# Minibinder mutations against an Acidobacteriota peptidase C-terminal domain protein

The target was a peptidase C-terminal archaeal/bacterial domain-containing protein from unclassified Acidobacteriota.

Target sequence: MLMRRSLSILLLLLAGCGGNTTTAPTTSTDTGSTTTVSAPTTSEVWTSVLPVGGFKFYSFAVAVNGTVNITLTQARGQFVPSTVQLAIGVGQPSGTDCTTTQTVTAAASATPQVTTTLGPGTYCARVADIGNLFAPATFVVQIDHP

Starting binder sequence: NSPYSYEREYDPDRDEYHDYFYSRATGRLRLFIRRFRDRDGNDVRIKYYFNSRGNLYAIEYKDDYDRYVYTVQ

All structures and binding effects reported here were predicted by computation, and none was measured experimentally.

## Binder strands 5 and 3

In the first step, the K62V variant was predicted to bind the target better than the starting design. Neither the binder's Lys62, on strand 5, nor its valine replacement made steady contact with the target. Valine favors β-strands and may have supported the sheet, and the binder did reposition, but the contacts did not explain the gain. This variant became the baseline, the best design so far, on which the next mutation was made.

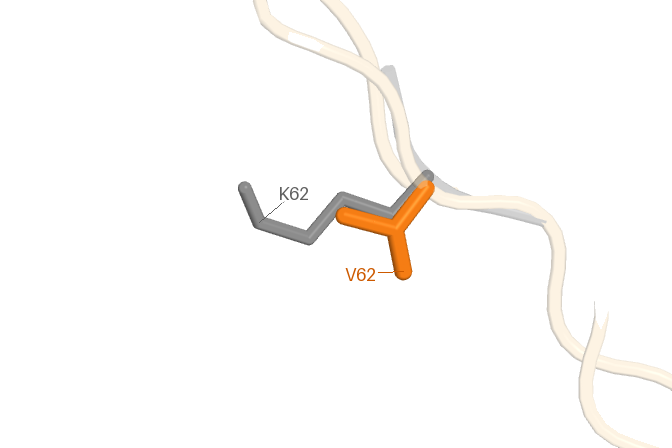
K62V, with the old side chain in gray and the new one in orange; target residues, blue in the close-ups, are too distant to appear here. Each close-up shows one of several predicted models, with close polar atoms joined by dashes; only those that persist from model to model count as bonds in the text.

With Y57Q, the complex was predicted to form far less readily. The binder's Tyr57, on strand 5, had rested against target Pro81, Val84 and Asn132 and hydrogen-bonded to the Asn132 backbone. Glutamine only grazed Asn132, the binder moved, and its Ser52 lost a hydrogen bond to the target Gly131 backbone. The broad tyrosine ring was probably needed to span these two target loops.

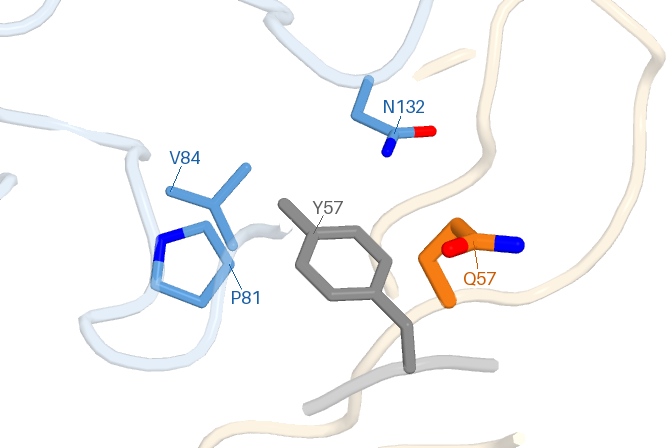
Y57Q, shown with target Pro81, Val84 and Asn132.

When L31K was applied, predicted binding went down sharply. The binder's Leu31, on strand 3, had touched both Phe79 and Phe134 of the target, whereas the lysine variant could not be placed reliably. A charged side chain was probably a poor match for these nonpolar rings.

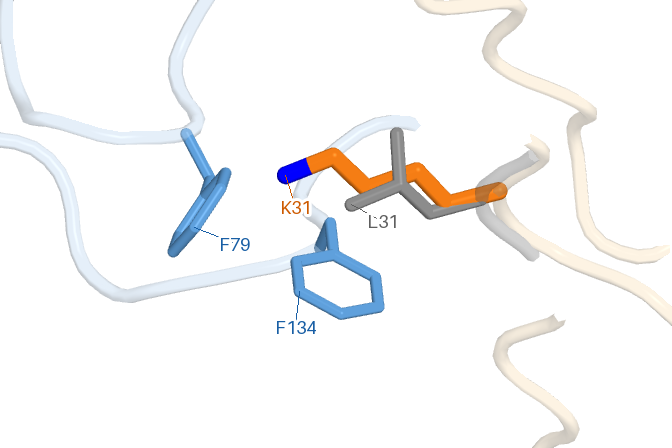
L31K, shown with target Phe79 and Phe134.

The R30M variant appeared in the model to bind far less strongly than the baseline. The binder's Arg30, also on strand 3, had lain against target Phe134 and hydrogen-bonded to the backbone of Gly131 and Leu133. No dependable binding arrangement emerged with methionine, which is long and flexible but lacks arginine's hydrogen-bond donors.

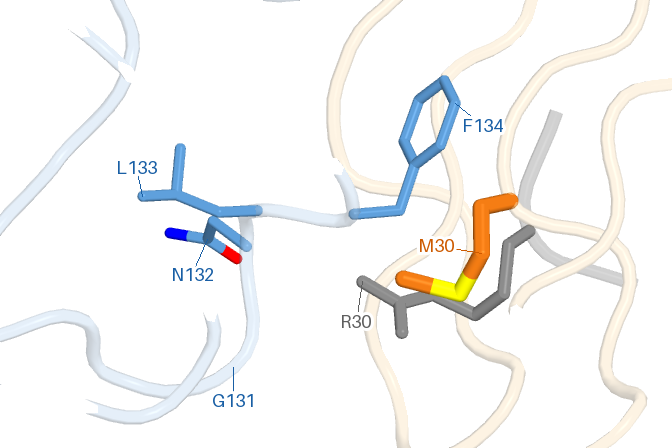
R30M, shown with target Gly131, Asn132, Leu133 and Phe134.

The sequence containing R30S was predicted to bind much more loosely, and its position on the target was uncertain. Serine can donate a hydrogen bond, but was presumably too short to reach the target backbone or cover Phe134. Together with methionine, this suggested that the site required both length and a polar tip. Arg30 was retained.

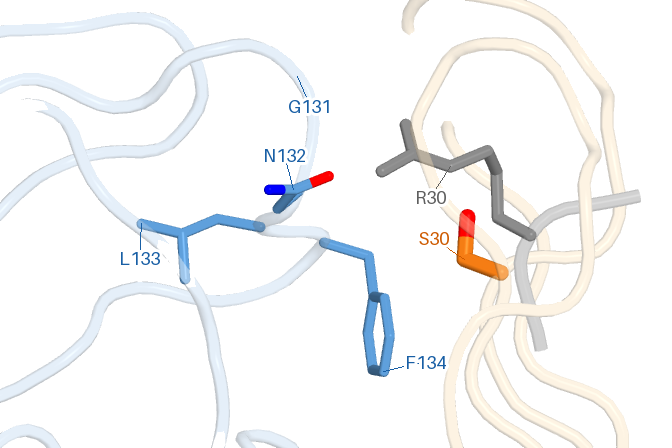
R30S, shown with target Gly131, Asn132, Leu133 and Phe134.

## Aromatic positions on binder strands 4, 5 and 1

For Y48L, the prediction was weaker binding. Neither tyrosine nor leucine at this strand 4 position was in sustained contact with the target, although the binder settled differently. Tyr48 may have supported the sheet between its interface neighbors, Lys47 and Tyr49, but no direct contact accounted for the loss.

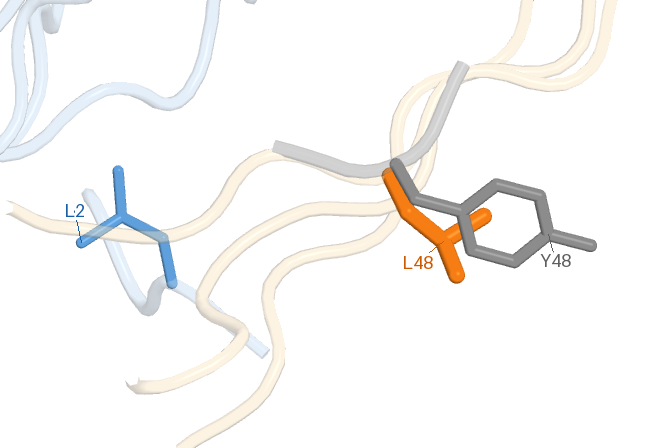
Y48L, shown with target Leu2.

The Y57D variant was predicted to bind far worse. The tyrosine's contacts with target Pro81, Val84 and Asn132 gave way to a complex that could not be modelled with confidence. Aspartate, like glutamine, lacks a ring to cover the proline and valine, and at neutral pH it cannot donate a hydrogen bond to a backbone carbonyl. Both results pointed to a need for an aromatic side chain.

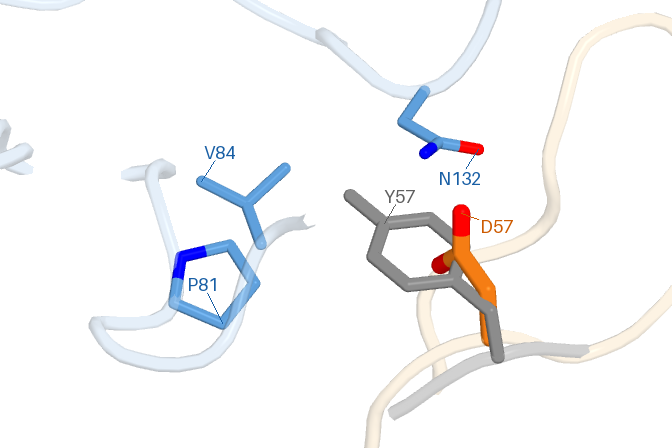
Y57D, shown with target Pro81, Val84 and Asn132.

After Y4L, the complex was expected to form much less readily. The binder's Tyr4, on strand 1, had engaged target Phe134 through both nonpolar contact and a hydrogen bond to its backbone. The leucine variant had no well-defined placement. Hydrophobicity alone thus seemed insufficient, although the mutation removed the ring and the hydroxyl together and could not separate their roles.

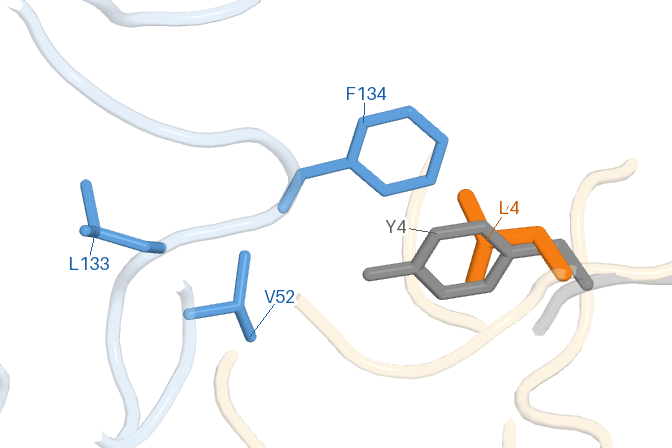
Y4L, shown with target Val52, Leu133 and Phe134.

## The binder side facing target Gly131 to Phe134

With S52W, predicted binding stayed essentially flat. The binder's Ser52 sat in a loop against target Gly131, hydrogen-bonding to that residue's backbone through both its own backbone and its side chain. Tryptophan lost the side-chain bond but kept the backbone bond and the close contact as the binder adjusted. The position evidently had room for bulk without gaining from it, and serine stayed in the baseline.

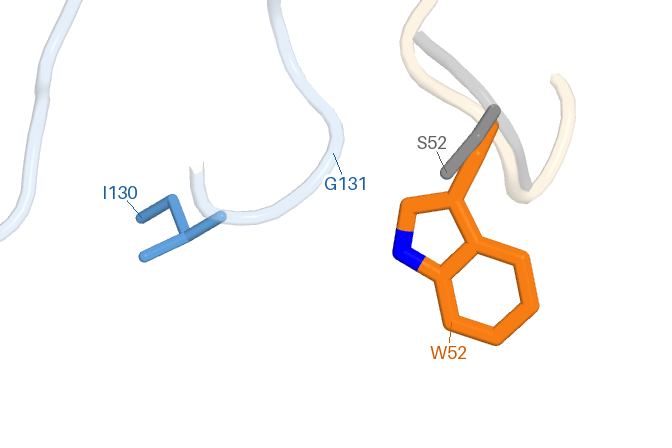
S52W, shown with target Ile130 and Gly131.

The S52N variant seemed, by computation, to bind more strongly than the baseline. Asparagine preserved the backbone pairing and close contact with target Gly131, but not serine's side-chain bond. The binder shifted, and its Arg30 also lost a hydrogen bond to Gly131. These contacts did not explain the improvement, which may instead have reflected the loop's conformation. S52N was carried forward, giving a K62V/S52N baseline.

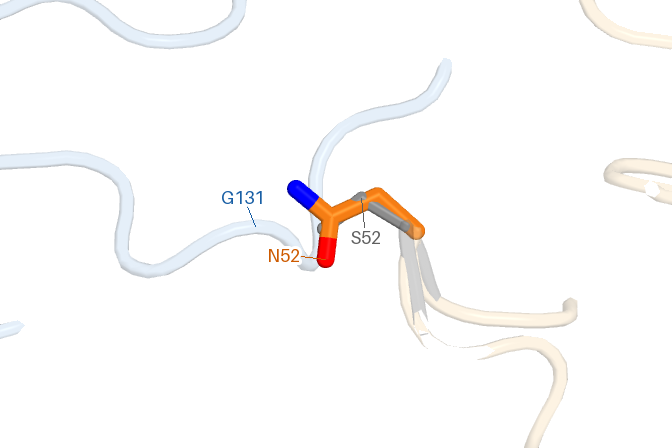
S52N, shown with target Gly131.

The sequence containing R30L bound far more loosely in the prediction. Arginine had still held the target's Leu133 backbone and Phe134, whereas leucine made only glancing contact with Phe79. The binder moved, bringing its Tyr4 and Phe21 against target Phe79 and its Tyr49 against Val80. At the same time, binder Phe21 left target Phe134, binder Asn51 left Asn132, and binder Asn52 lost its backbone bond to Gly131. Arg30 therefore appeared to anchor the binder to this loop, with a reach and polarity that methionine, serine and leucine could not combine.

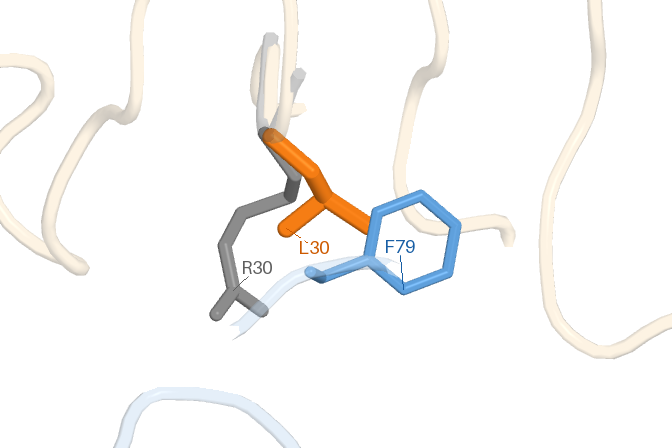
R30L, shown with target Phe79.

The predicted result for N52A was weaker binding. Alanine kept the same backbone hydrogen bond and close contact with target Gly131 that asparagine had made, so the contacts offered no explanation. A subtler effect on the binder loop was possible, and Asn52 remained.

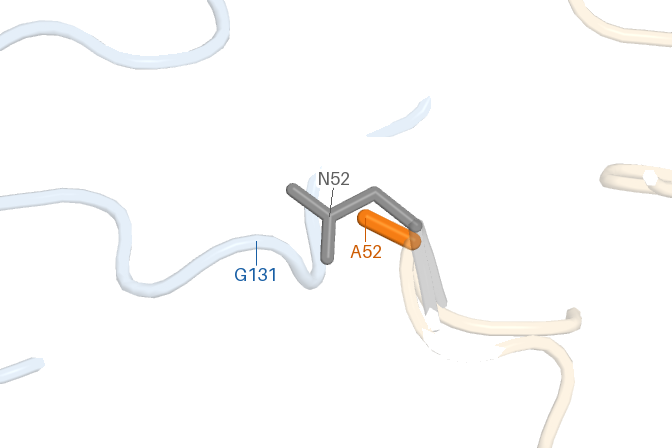
N52A, shown with target Gly131.

## Binder contacts along target Gln78 to Val84 and at Gly131

The T71A variant was predicted to bind about as well as the baseline. On strand 6, the binder's Thr71 had hydrogen-bonded to target Thr83, and alanine replaced that bond with simple nonpolar contact. The bond apparently added little, perhaps because water could satisfy these hydroxyl groups equally well. The mutation was not adopted.

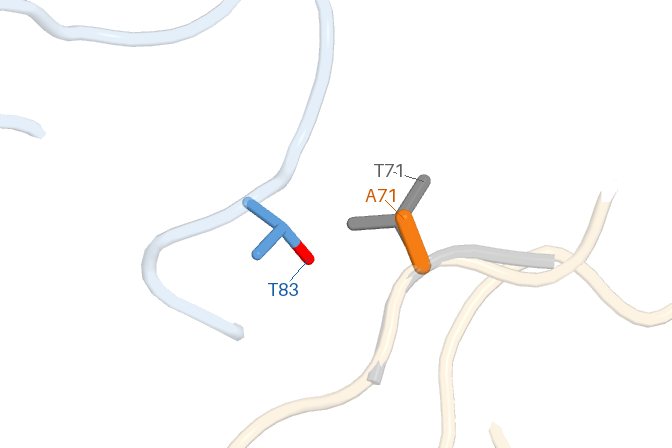
T71A, shown with target Thr83.

With Y49I, the complex was predicted to form far less readily. The binder's Tyr49, on strand 4, had lain against target Phe79 and Pro81, and the isoleucine variant could not be positioned with any certainty. Flat aromatic rings pair well with both phenylalanine and proline, and a shorter, branched side chain probably could not cover the same surface.

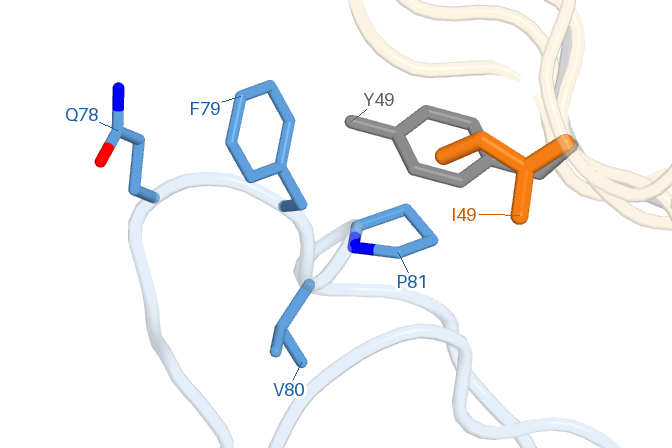
Y49I, shown with target Gln78, Phe79, Val80 and Pro81.

When N52T was applied to the binder loop, computed binding stayed level. Threonine kept the backbone pairing and close contact with target Gly131 and, with some movement of the binder, added a side-chain hydrogen bond like that of the original serine. The extra bond brought no evident benefit, so Asn52 was kept. Every residue tried here preserved the backbone pairing, and side-chain bonding did not track the differences among them.

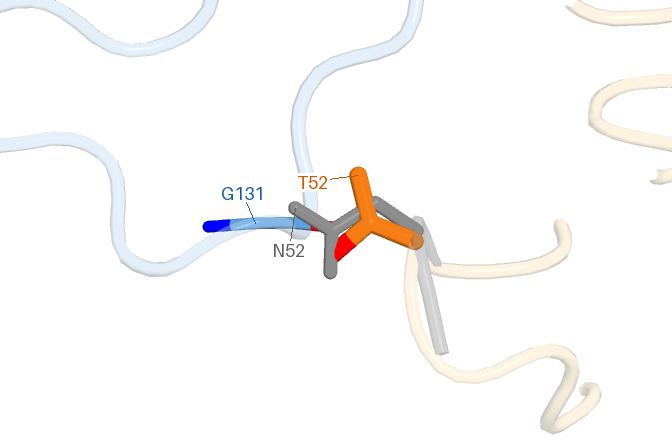
N52T, shown with target Gly131.

The K47F variant was modelled as binding more strongly than the baseline. The binder's Lys47, on strand 4, had hydrogen-bonded to the target Gln78 backbone in the starting design, but by this step it only brushed Gln78 and Phe79. Phenylalanine settled against Phe79 as the binder repositioned. The gain plausibly came from exchanging a loosely engaged charge for a ring beside an aromatic partner. The baseline became K62V/S52N/K47F.

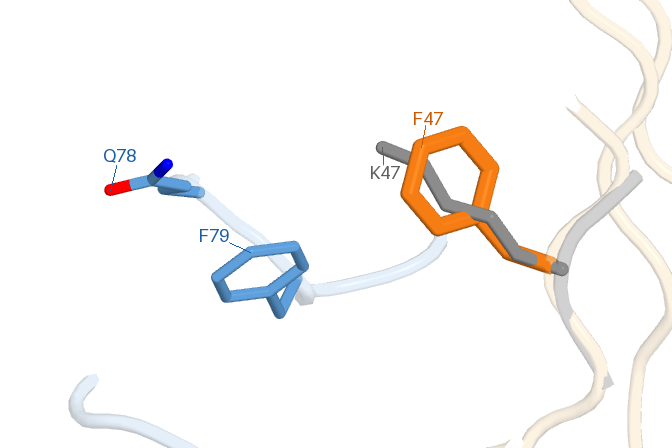
K47F, shown with target Gln78 and Phe79.

The sequence containing T71F was predicted to bind more loosely. Phenylalanine touched target Thr83 but gave up threonine's hydrogen bond. Because alanine had lost the same bond without penalty, the likelier cause was the large ring, which may have fitted poorly beside this small polar residue. Thr71 was retained.

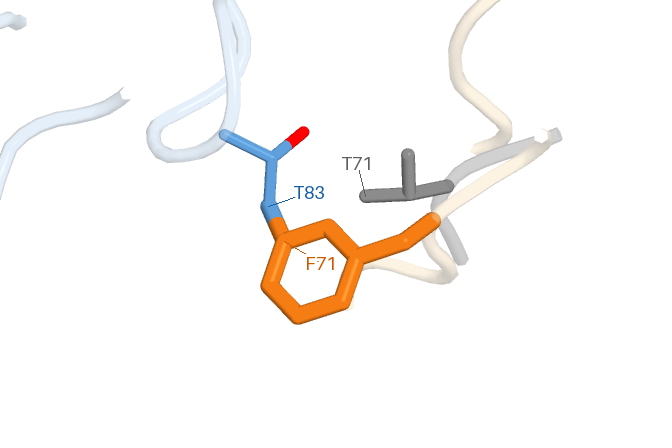
T71F, shown with target Thr83.

## Binder strand 2

For F21R, the prediction was much weaker binding. The binder's Phe21 had rested against target Phe134, whereas arginine found no lasting partner on the target and the binder was displaced. Although arginine suited position 30 beside the same target residue, position 21 appeared to depend on contact between rings.

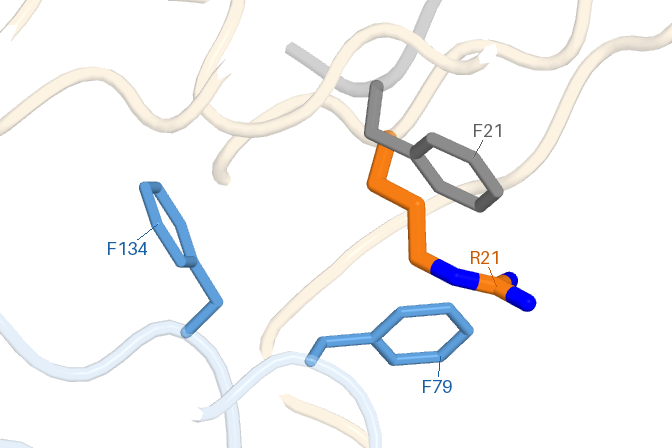
F21R, shown with target Phe79 and Phe134.

The F21L variant was also predicted to bind far worse. Leucine preserved the nonpolar character of the position, yet no trustworthy model of the complex was obtained. With the arginine result, this suggested that the size and flat shape of Phe21 mattered for its contact with target Phe134. The baseline was unchanged.

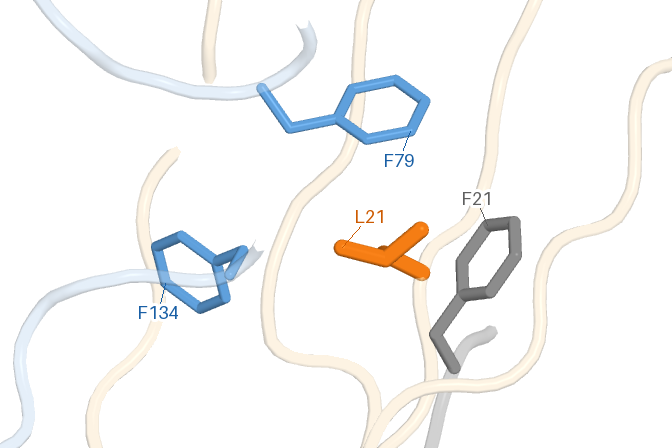
F21L, shown with target Phe79 and Phe134.

## The interface as a whole

The best design overall was K47F/S52N/K62V. It was predicted to bind far better than the starting design, and its interface was modelled with confidence.

Final binder sequence: NSPYSYEREYDPDRDEYHDYFYSRATGRLRLFIRRFRDRDGNDVRIFYYFNNRGNLYAIEYVDDYDRYVYTVQ

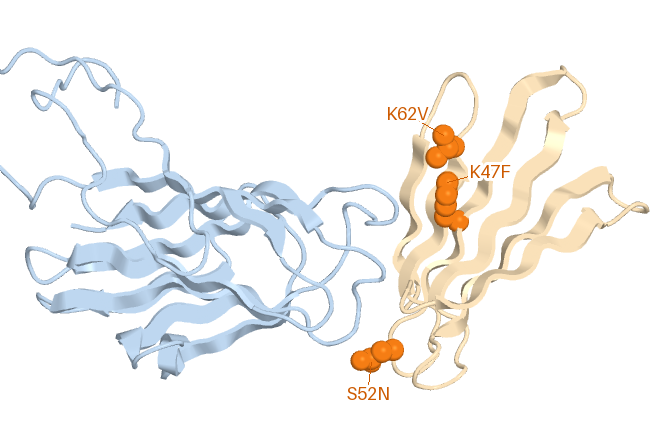
The final complex, with the target in pale blue, the binder in pale orange and the side chains that differ from the start as orange spheres.

The predictions favored a binder sheet that covered two target loops, Phe79 to Val84 and Gly131 to Phe134. Around target Phe134, they favored tyrosine at binder position 4, an aromatic ring at 21, and arginine at 30, with Tyr4 and Arg30 also hydrogen-bonding to the target backbone. Position 31 called for a nonpolar residue touching both target phenylalanines. Aromatic side chains were preferred at 47 against target Phe79, at 49 against Phe79 and Pro81, and at 57, where tyrosine linked Pro81 and Val84 to Asn132.

Other positions were more permissive. Binder position 52 paired with target Gly131 through its backbone and did best with asparagine or threonine, while position 71 accepted threonine or alanine beside target Thr83. Away from direct contact, valine was favored over lysine at 62 and tyrosine over leucine at 48. Binder Asn51, Ala58 and Val69 also touched the target but were not varied.

The predictions argued against replacing the interface rings with aliphatic, polar or charged side chains, giving up Arg30, putting a charge at position 31, or adding a bulky ring at 71.